Replacements in a nanobody modelled against a Bys1 family protein

The target is a Bys1 family protein from Paracoccidioides brasiliensis.

Target sequence: MRFSPLLLGALAALTPAAQAVGNAIVINKCTFPAFLNSVGSQIGPEKYLAPNGGRYSEPFRRDPQSGGIALKITRESGGLVKGAPQTIYAYNLNNNLIWYDLSNVFGNPFEPKALRLSPSDTRCPTIFWPNGVPPAGSQTRNCQPNSDVILTLCA

Starting nanobody, numbered sequentially along the chain: QVQLVESGGGLVQAGGSLRLSCAASGRDFRYYVIGWFRQAPGKEREFVAAINLLFGNTYYADSVKGRFTISRDNAKNTVYLQMNSLKPEDTAVYYCAAALIGGVTISKAESYSYWGQGTQVTVSS

This is the structural model for those sequences.
């Protein structure tokens, strides 16, 4: 008989490595819609985040030409192209870590609502803006890369 | 609105070194990719090196890898290009450029929204 336990052991050893990264997640808990583009070296299609729980998710990804991914979020359709105020959830897979950052440009689109950027791994730091406005200091943190990192709008 | 000013260009012998500086003014400089491009007479602008100021990643054209080093001083809002082992083919006007993170193809000049005036580098044999 040529079947052996070795085939089972080899398959089991490879499976955990294929699931080494978590997801970037955005949840819209606001009573108004939001609009999201996932942007690396290319601008991804606009995604609608419905009021009261609209959700976007993508696995963490590399873009070797851009150095990181920005999830750019506005309060109006076409806002990215029009230069509307944006909240940006940026992430980068680097050195077996997931780096994440929260910033605003062109205004504070969610002011005065809270923003929370939290890894699912509770050992990793949360970024919390109680009024949707960036505080002083660095808003960049890291976590082990198989954690999800979840931005909640109107947290 | 980012304003960029290059400095440090000049005349240098082959095998020599120069350090270029790109001083930035304006808001939220940390959220930008800073790229160096160069243009020789009669040629298109070519990518040299870039740094993502938010996450610290660096990028180099193959022609300069191992000879040039991009770095930054966040306290001074300045990006540096250290150019070692210079060759006559490195002769060009060097420009720094800035693009907001996301929507940037690092090696494509058309991805960058803000440009400095350029600084001449001349490498003599």
């Amino acid at each position: 008989m040529r079947f052996s336990p070795l085939l089972l052991g080899a398959l089991a050893a490879l499976t955990p490595a294929a699931q080494a990264v978590g997801n970037a997640i955005v949840i819209n808990k606001c009573t108004f819609p939001a609009f999201l583009n996932s942007v690396g070296s290319q601008i991804g299609p606009e995604k609608y985040l419905a009021p009261n729980g609209g959700r976007y998710s993508e696995p963490f990804r590399r873009d070797p030409q851009s150095g990181g991914i920005a999830l750019k979020i506005t309060r109006e359709s076409g806002g990215l192209v029009k230069g509307a105020p944006q909240t940006i959830y940026a992430y980068n897979l680097n050195n077996n870590l997931i780096w994440y950052d929260l910033s605003n440009v062109f205004g504070n689109p969610f002011e005065p609502k809270a923003l929370r950027l939290s890894p699912s791994d509770t050992r990793c730091p949360t970024i919390f803006w109680p009024n949707g406005v960036p505080p002083a200091g660095s808003q960049t943190r890291n976590c082990q890369p198989n954690s999800d990192v979840i931005l909640t709008l109107c947290a | 609105q980012v304003q960029l000013v290059e400095s440090g260009g000049g005349l240098v012998q082959a095998g020599g070194s120069l350090r270029l500086s790109c001083a930035a003014s304006g808001r939220d400089f940390r959220y930008y990719v800073i790229g160096w491009f160069r243009q020789a007479p009669g040629k298109e602008r070519e990518f040299v090196a870039a740094i993502n100021l938010l996450f610290g990643n660096t990028y180099y054209a193959d022609s300069v890898k191992g000879r040039f080093t991009i770095s930054r001083d966040n306290a001074k809002n300045t990006v540096y290009l250290q150019m070692n082992s210079l060759k006559p083919e490195d002769t060009a006007v060097y420009y720094c450029a800035a693009a907001l993170i996301g929507g940037v193809t690092i090696s494509k000049a058309e991805s960058y929204s803000y440009w400095g005036q350029g600084t001449q580098v001349t490498v003599s044999s």

All complexes described here are models, and all binding outcomes are predicted from them rather than measured.

The first mutant changes isoleucine 101 to phenylalanine in the binder's CDR3 and is a better predicted binder. Ile101 offers a backbone hydrogen bond to target Lys72. Phe101 keeps this bond and lays its ring against target Gly67, Gly68, Ile69, Ala70 and Ala90. These mostly small residues probably leave room for a broad, nonpolar side chain. The replacement is carried forward.

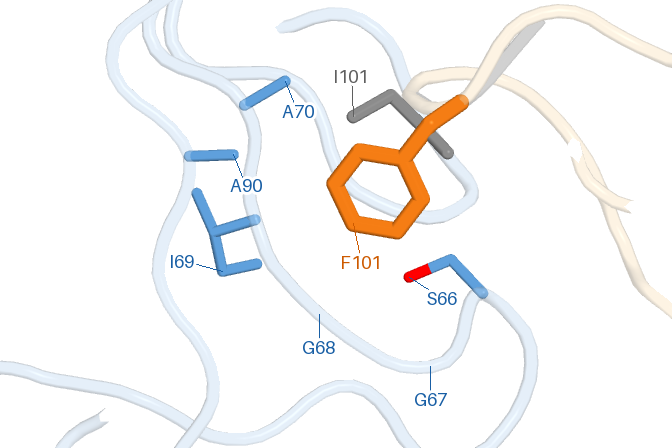
Isoleucine 101 to phenylalanine near target Gly67 to Ala70 and Ala90, with the old side chain gray, the new one orange and target residues blue. These views use one predicted model apiece and draw its polar contacts as dashes; some don't hold up in repeat predictions, and the text doesn't count them.

Changing arginine 30 to threonine in CDR1 and phenylalanine 55 to aspartate in CDR2 is computed to be strongly unfavorable. Arg30 forms a salt bridge with target Asp101, while Phe55 rests against target Ala90, Tyr91, Asn92, Trp99, Tyr100, Asp101 and Thr140. The mutant cannot be placed reliably. Losing the positive charge or putting a negative one in this aromatic patch could each be responsible.

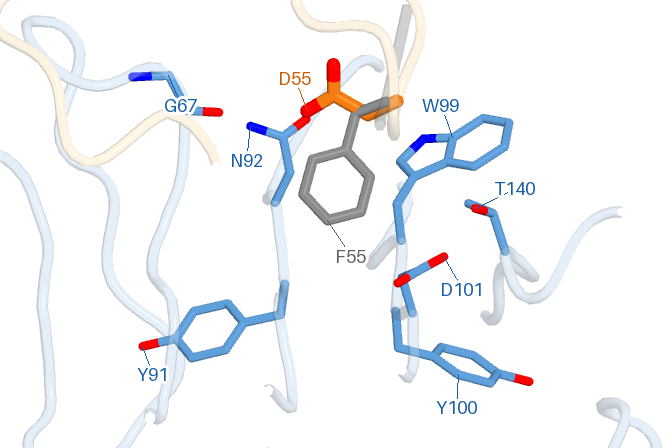
Phenylalanine 55 to aspartate, overlaid on the earlier pose near target Tyr91, Trp99 and Asp101.

With aspartate 28 to arginine in CDR1 and leucine 54 to valine in CDR2, predicted affinity is essentially unchanged. Asp28 only grazes target Asn104 and Val105, whereas Arg28 hydrogen-bonds to the Asn104 backbone. Val54 touches target Asp101, as leucine does. The new bond brings no evident gain, and neither replacement is kept.

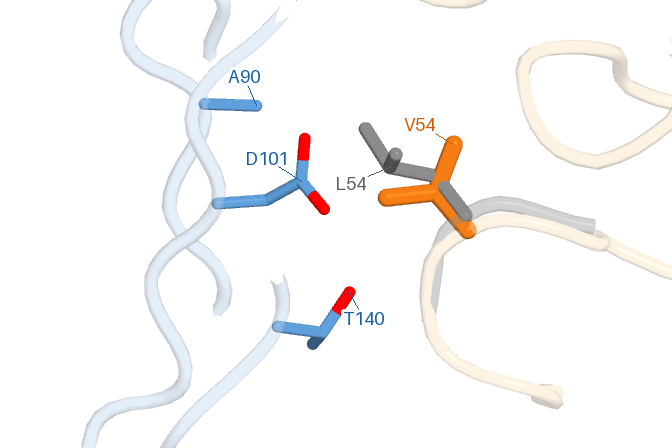
Leucine 54 to valine near target Ala90, Asp101 and Thr140.

Phenylalanine 55 to leucine, combined with valine 104 to threonine in CDR3, gives a far poorer predicted binder. No dependable binding geometry emerges. Binder Val104 lies only loosely against target Gly40, Ser41, Gln65 and Ser66, so the extensively engaged Phe55 is the likelier source of the loss. Leucine is nonpolar but lacks the flat ring.

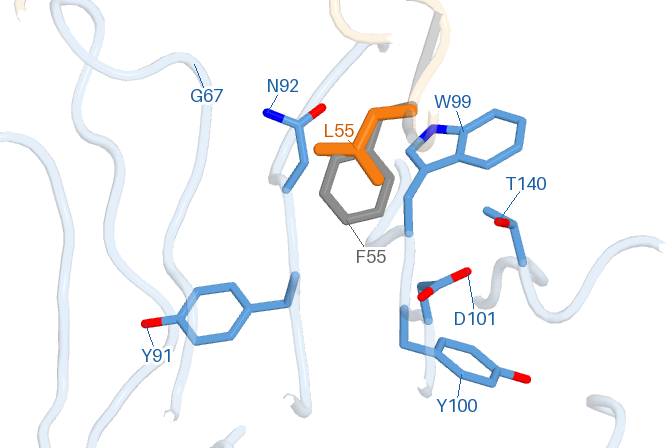
Phenylalanine 55 to leucine, overlaid on the earlier pose near target Tyr91, Asn92 and Trp99.

When arginine 30 to serine accompanies isoleucine 106 to leucine in CDR3, the modelled interface deteriorates sharply. Ile106 shares a backbone hydrogen bond with target Gln65 and touches Ser66, but the mutant's contacts are too uncertain to compare. Serine cannot reproduce the salt bridge to target Asp101, which makes it the more plausible cause.

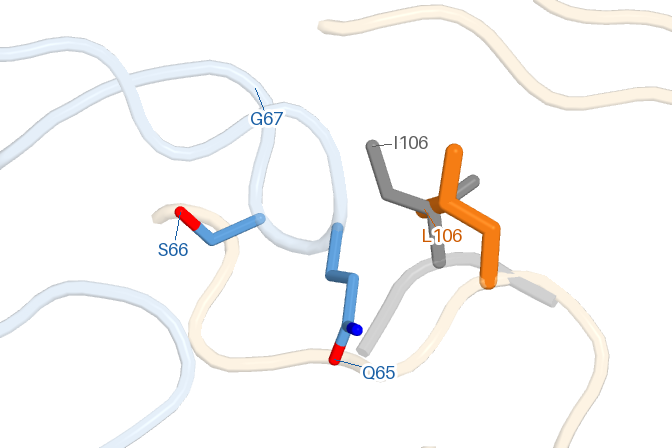
Isoleucine 106 to leucine, overlaid on the earlier pose near target Gln65, Ser66 and Gly67.

Tyrosine 31 to lysine in CDR1 is predicted to be neutral. Both side chains contact target Ser103. Lysine adds a hydrogen bond to the target Asn104 backbone, and binder Asn52 gains one to the target Gly67 backbone. Position 31 apparently does not require a ring, but the best design so far retains tyrosine.

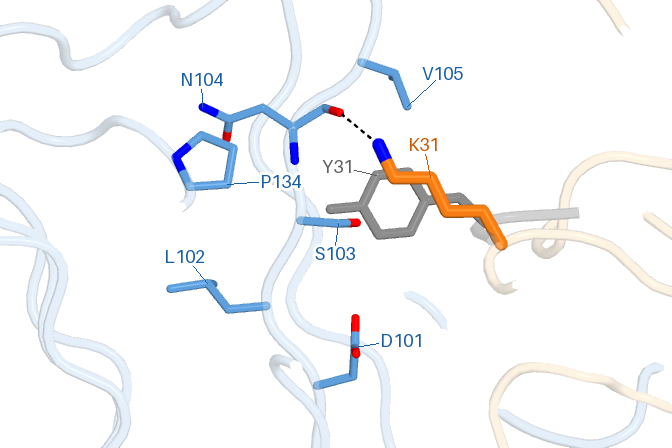
Tyrosine 31 to lysine beside target Asp101 to Val105.

For glycine 103 to tyrosine with threonine 105 to leucine, both in CDR3, predicted affinity is lower. The backbone hydrogen bond from Gly103 to target Gly40 disappears, and Tyr103 merely brushes target Lys72. Leu105 settles against target Ser41, which threonine hardly reaches. The close backbone approach may depend on glycine, although the two effects are not separated.

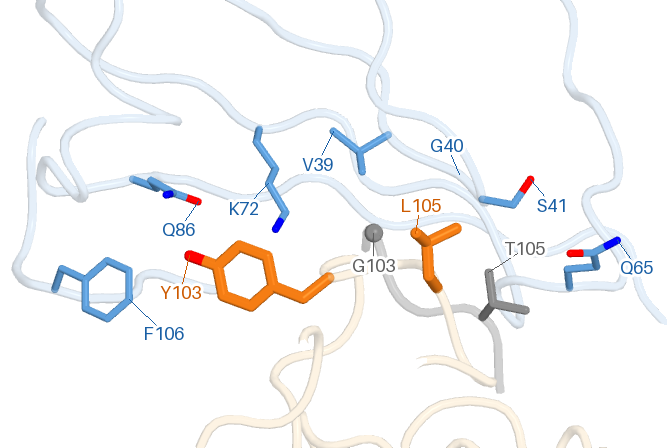
Glycine 103 to tyrosine and threonine 105 to leucine near target Gly40, Ser41, Gln65 and Lys72.

Leucine 54 to isoleucine together with isoleucine 106 to leucine is computed to be favorable. Ile54 maintains the contact with target Asp101. Leu106 preserves the backbone bond to target Gln65 and now leans on Gln65 as well as Ser66. In CDR2, Asn52 hydrogen-bonds to the target Gly67 backbone, Asn57 bonds to target Asn92, and Tyr59 meets Gly67. The pair may seat the binder more closely, and both are carried forward. Tolerance of Leu106 here also points to Ser30 as the earlier liability.

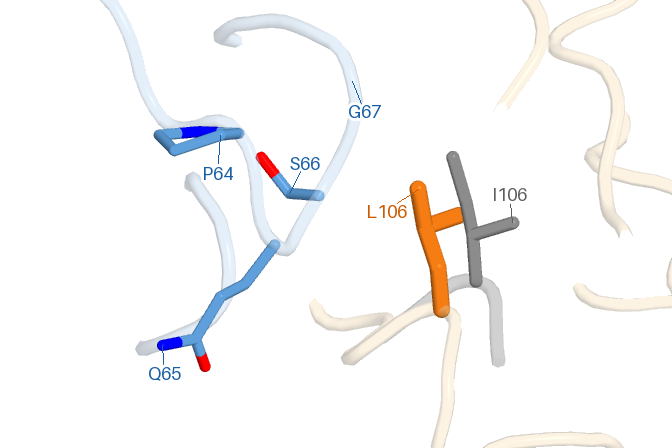
Isoleucine 106 to leucine beside target Pro64 to Gly67.

The next mutant combines tyrosine 31 to histidine with threonine 105 to isoleucine, and the modelled interface improves. His31 keeps the contact with target Ser103 and adds a hydrogen bond to target Asp101, while Ile105 rests on target Ser41. Binder Arg30 trades its salt bridge for a bond to the target Gly137 backbone. Binder Asn57 loses its bond to target Asn92, and binder Leu100 leaves target Phe106. The gain cannot be assigned to either replacement alone, and both enter the best design so far.

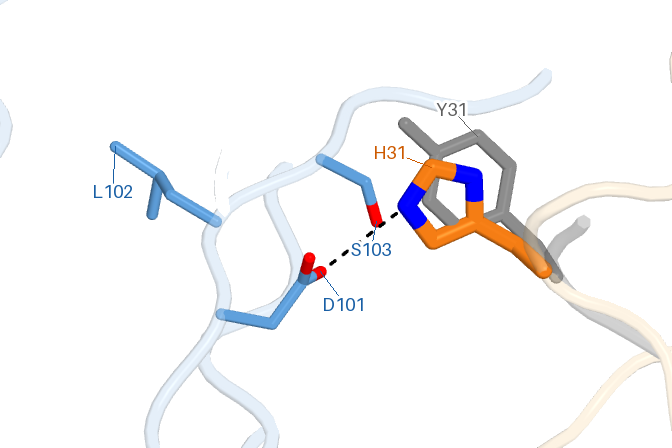
Tyrosine 31 to histidine near target Asp101, Leu102 and Ser103.

Phenylalanine 55 to tyrosine is predicted to be severely deleterious. The model no longer settles on a reliable complex, although the only addition is a hydroxyl group. The site around target Tyr91 and Trp99 probably has neither space nor a suitable partner for it. Alongside the aspartate and leucine mutants, this suggests a close fit to phenylalanine.

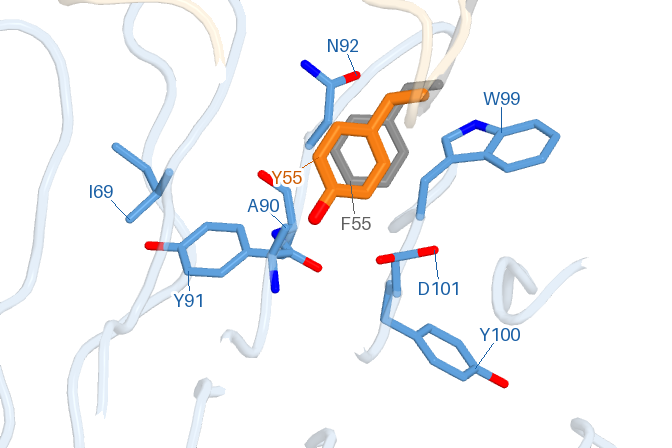
Phenylalanine 55 to tyrosine, overlaid on the earlier pose near target Ala90 to Asn92 and Trp99 to Asp101.

Histidine 31 to serine with isoleucine 105 to serine leaves predicted affinity about the same. Ser31 hydrogen-bonds to target Ser103 instead of Asp101, and Ser105 exchanges contact with target Ser41 for a bond to target Gln65. Binder Arg30 leaves target Gly137, regains its salt bridge and bonds to the target Leu102 backbone, while binder Leu100 returns to target Phe106. These contacts appear to offset those lost, and the mutant is not adopted.

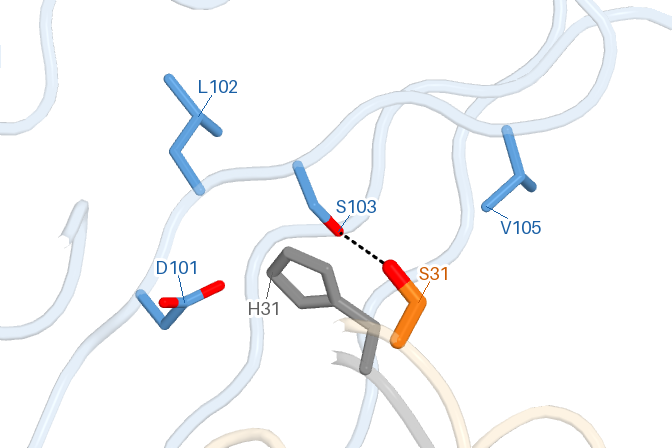
Histidine 31 to serine near target Asp101, Ser103 and Val105.

Leucine 100 to glycine in CDR3 yields a poorer predicted binder. Leucine lies against target Val105, whereas glycine makes no lasting contact. The bonds from binder Arg30 to target Gly137 and from His31 to target Asp101 also vanish. Leucine may both cover a nonpolar spot and steady the neighboring loop.

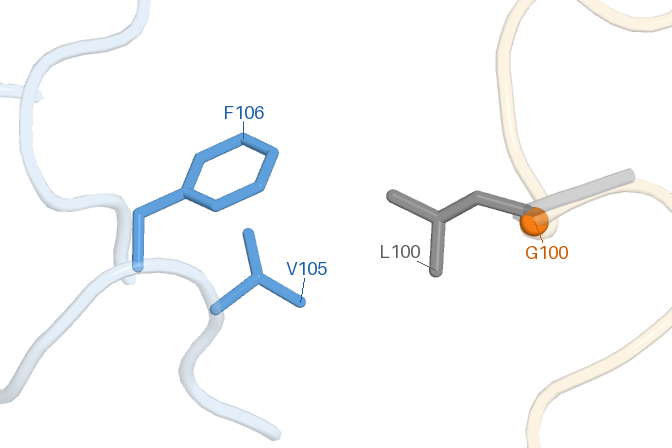
Leucine 100 to glycine near target Val105 and Phe106.

With arginine 30 to serine and phenylalanine 101 to isoleucine, predicted affinity is much lower. Ser30 loses the bond to target Gly137 and finds no stable partner. Ile101 touches target Ala90 and has a backbone bond to Lys72, but uncovers Gly67 to Ala70. Undoing the first replacement probably accounts for part of the loss, and the missing arginine may add to it.

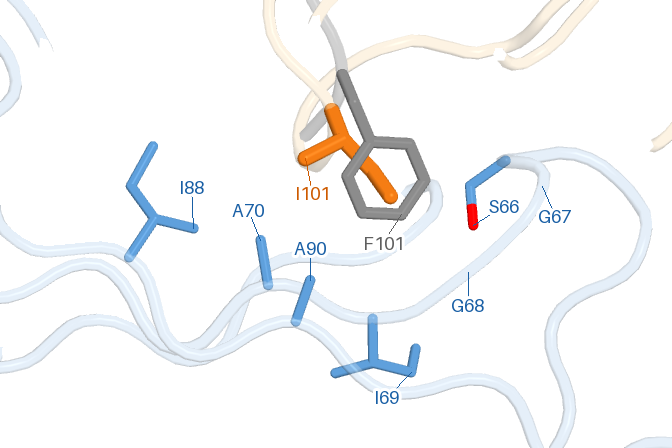
Phenylalanine 101 to isoleucine near target Gly67 to Ala70, Ile88 and Ala90.

Histidine 31 to glycine is computed to be unfavorable. Contacts with target Asp101 and Ser103 are lost, and a regained backbone bond from binder Phe101 to target Lys72 does not compensate. Since tyrosine, lysine, histidine and serine all reach Ser103, the position seems to need a side chain without being particular about which.

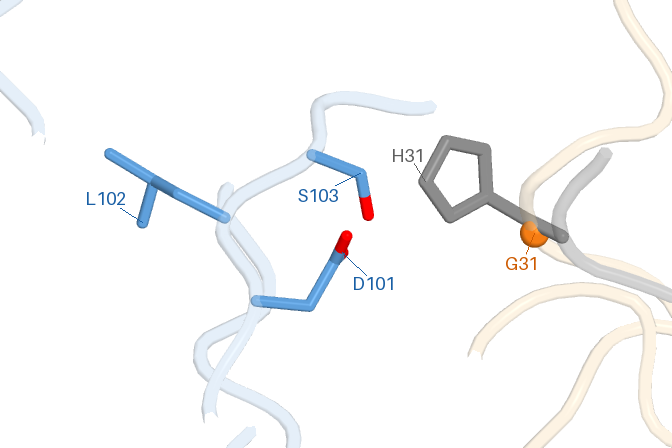
Histidine 31 to glycine beside target Asp101 to Ser103.

Glycine 102 to tyrosine and leucine 106 to lysine, both in CDR3, cause the modelled interface to deteriorate greatly. Tyr102 contacts target Ala70 but forfeits the backbone bond to Lys72. Lys106 loses its backbone bond and only skims target Gln65. The binder shifts, its polar contacts rearrange, and Phe55 parts from target Tyr100. Losing two backbone anchors at once plausibly explains the displacement.

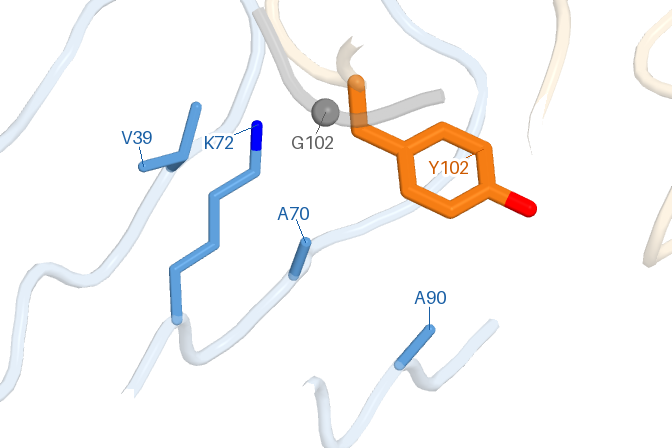
Glycine 102 to tyrosine near target Val39, Ala70, Lys72 and Ala90.

The mutant bearing phenylalanine 101 to tyrosine and isoleucine 105 to histidine is a poorer predicted binder. Tyr101 loses target Gly67 but hydrogen-bonds to the backbones of Ile69 and Tyr91, and its own backbone bonds to Lys72. His105 moves from target Ser41 to Gln65, forming another bond. Binder Arg30 and His31 lose their bonds to the target. The contacts do not clearly explain the result, though burying polar groups may cost more than the new bonds repay.

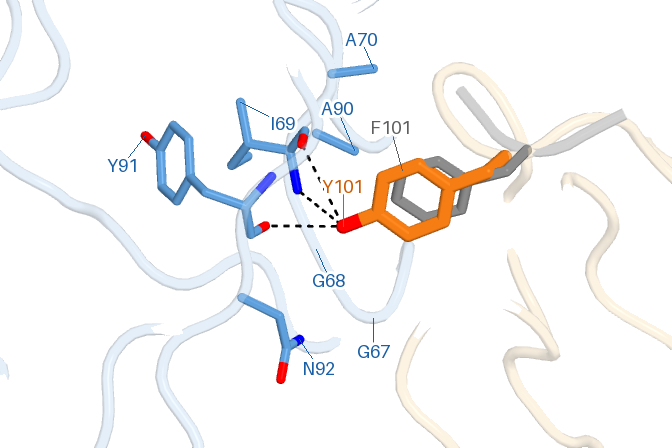
Phenylalanine 101 to tyrosine near target Gly67 to Ala70 and Ala90 to Asn92.

Asparagine 52 to isoleucine in CDR2 is predicted to be beneficial. A hydrogen bond to the target Gly67 backbone gives way to nonpolar contact with the same residue, and the gain comes despite His31 losing its bond to target Asp101. Covering this glycine may be worth more than bonding to it. The replacement is kept.

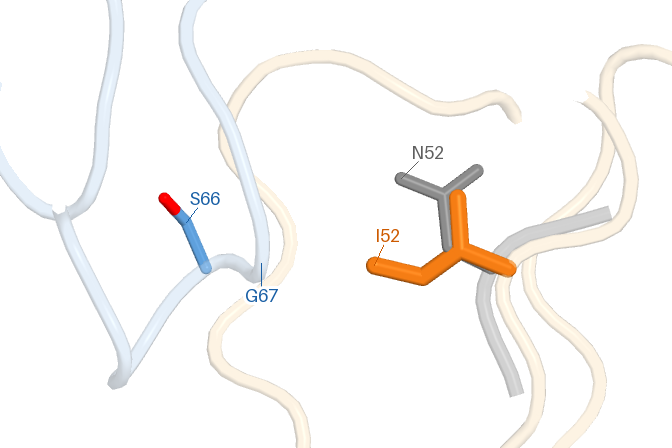
Asparagine 52 to isoleucine beside target Ser66 and Gly67.

This mutant is the best design overall, with a confidently modelled interface and far higher predicted affinity than the start. It carries His31, Ile52, Ile54, Phe101, Ile105 and Leu106, and its Arg30 forms the salt bridge with target Asp101.

Final sequence: QVQLVESGGGLVQAGGSLRLSCAASGRDFRHYVIGWFRQAPGKEREFVAAIILIFGNTYYADSVKGRFTISRDNAKNTVYLQMNSLKPEDTAVYYCAAALFGGVILSKAESYSYWGQGTQVTVSS

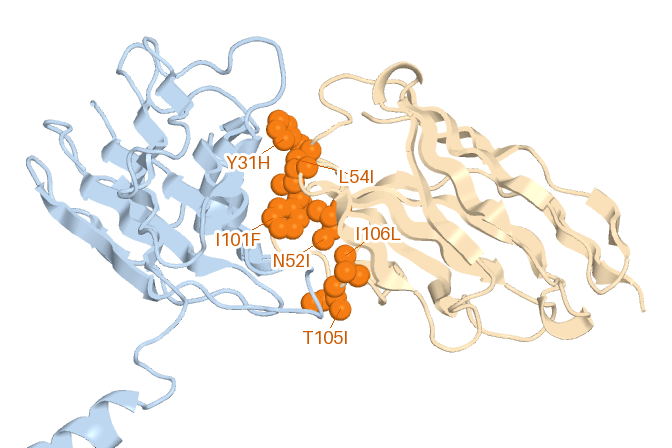
The final complex, with the target pale blue, the binder pale orange and side chains that differ from the start as orange spheres.

The predictions favor two phenylalanines at the center of the binder's interface: Phe55 against target Tyr91, Trp99 and their neighbors, and Phe101 over target Gly68 to Ala70 and Ala90. Around them, they favor aliphatic side chains at binder positions 52, 54, 100 and 106, and arginine at 30 near target Asp101, although that arginine is never replaced alone. Binder positions 31 and 105 appear more permissive, provided 31 is not glycine. The models argue against adding a hydroxyl to either central ring, most clearly at 55, and against bulk at binder Gly102 and Gly103 or lysine at 106, where backbone bonds can form. Close nonpolar fit with those backbone bonds preserved is a better guide to predicted affinity than extra side-chain hydrogen bonds.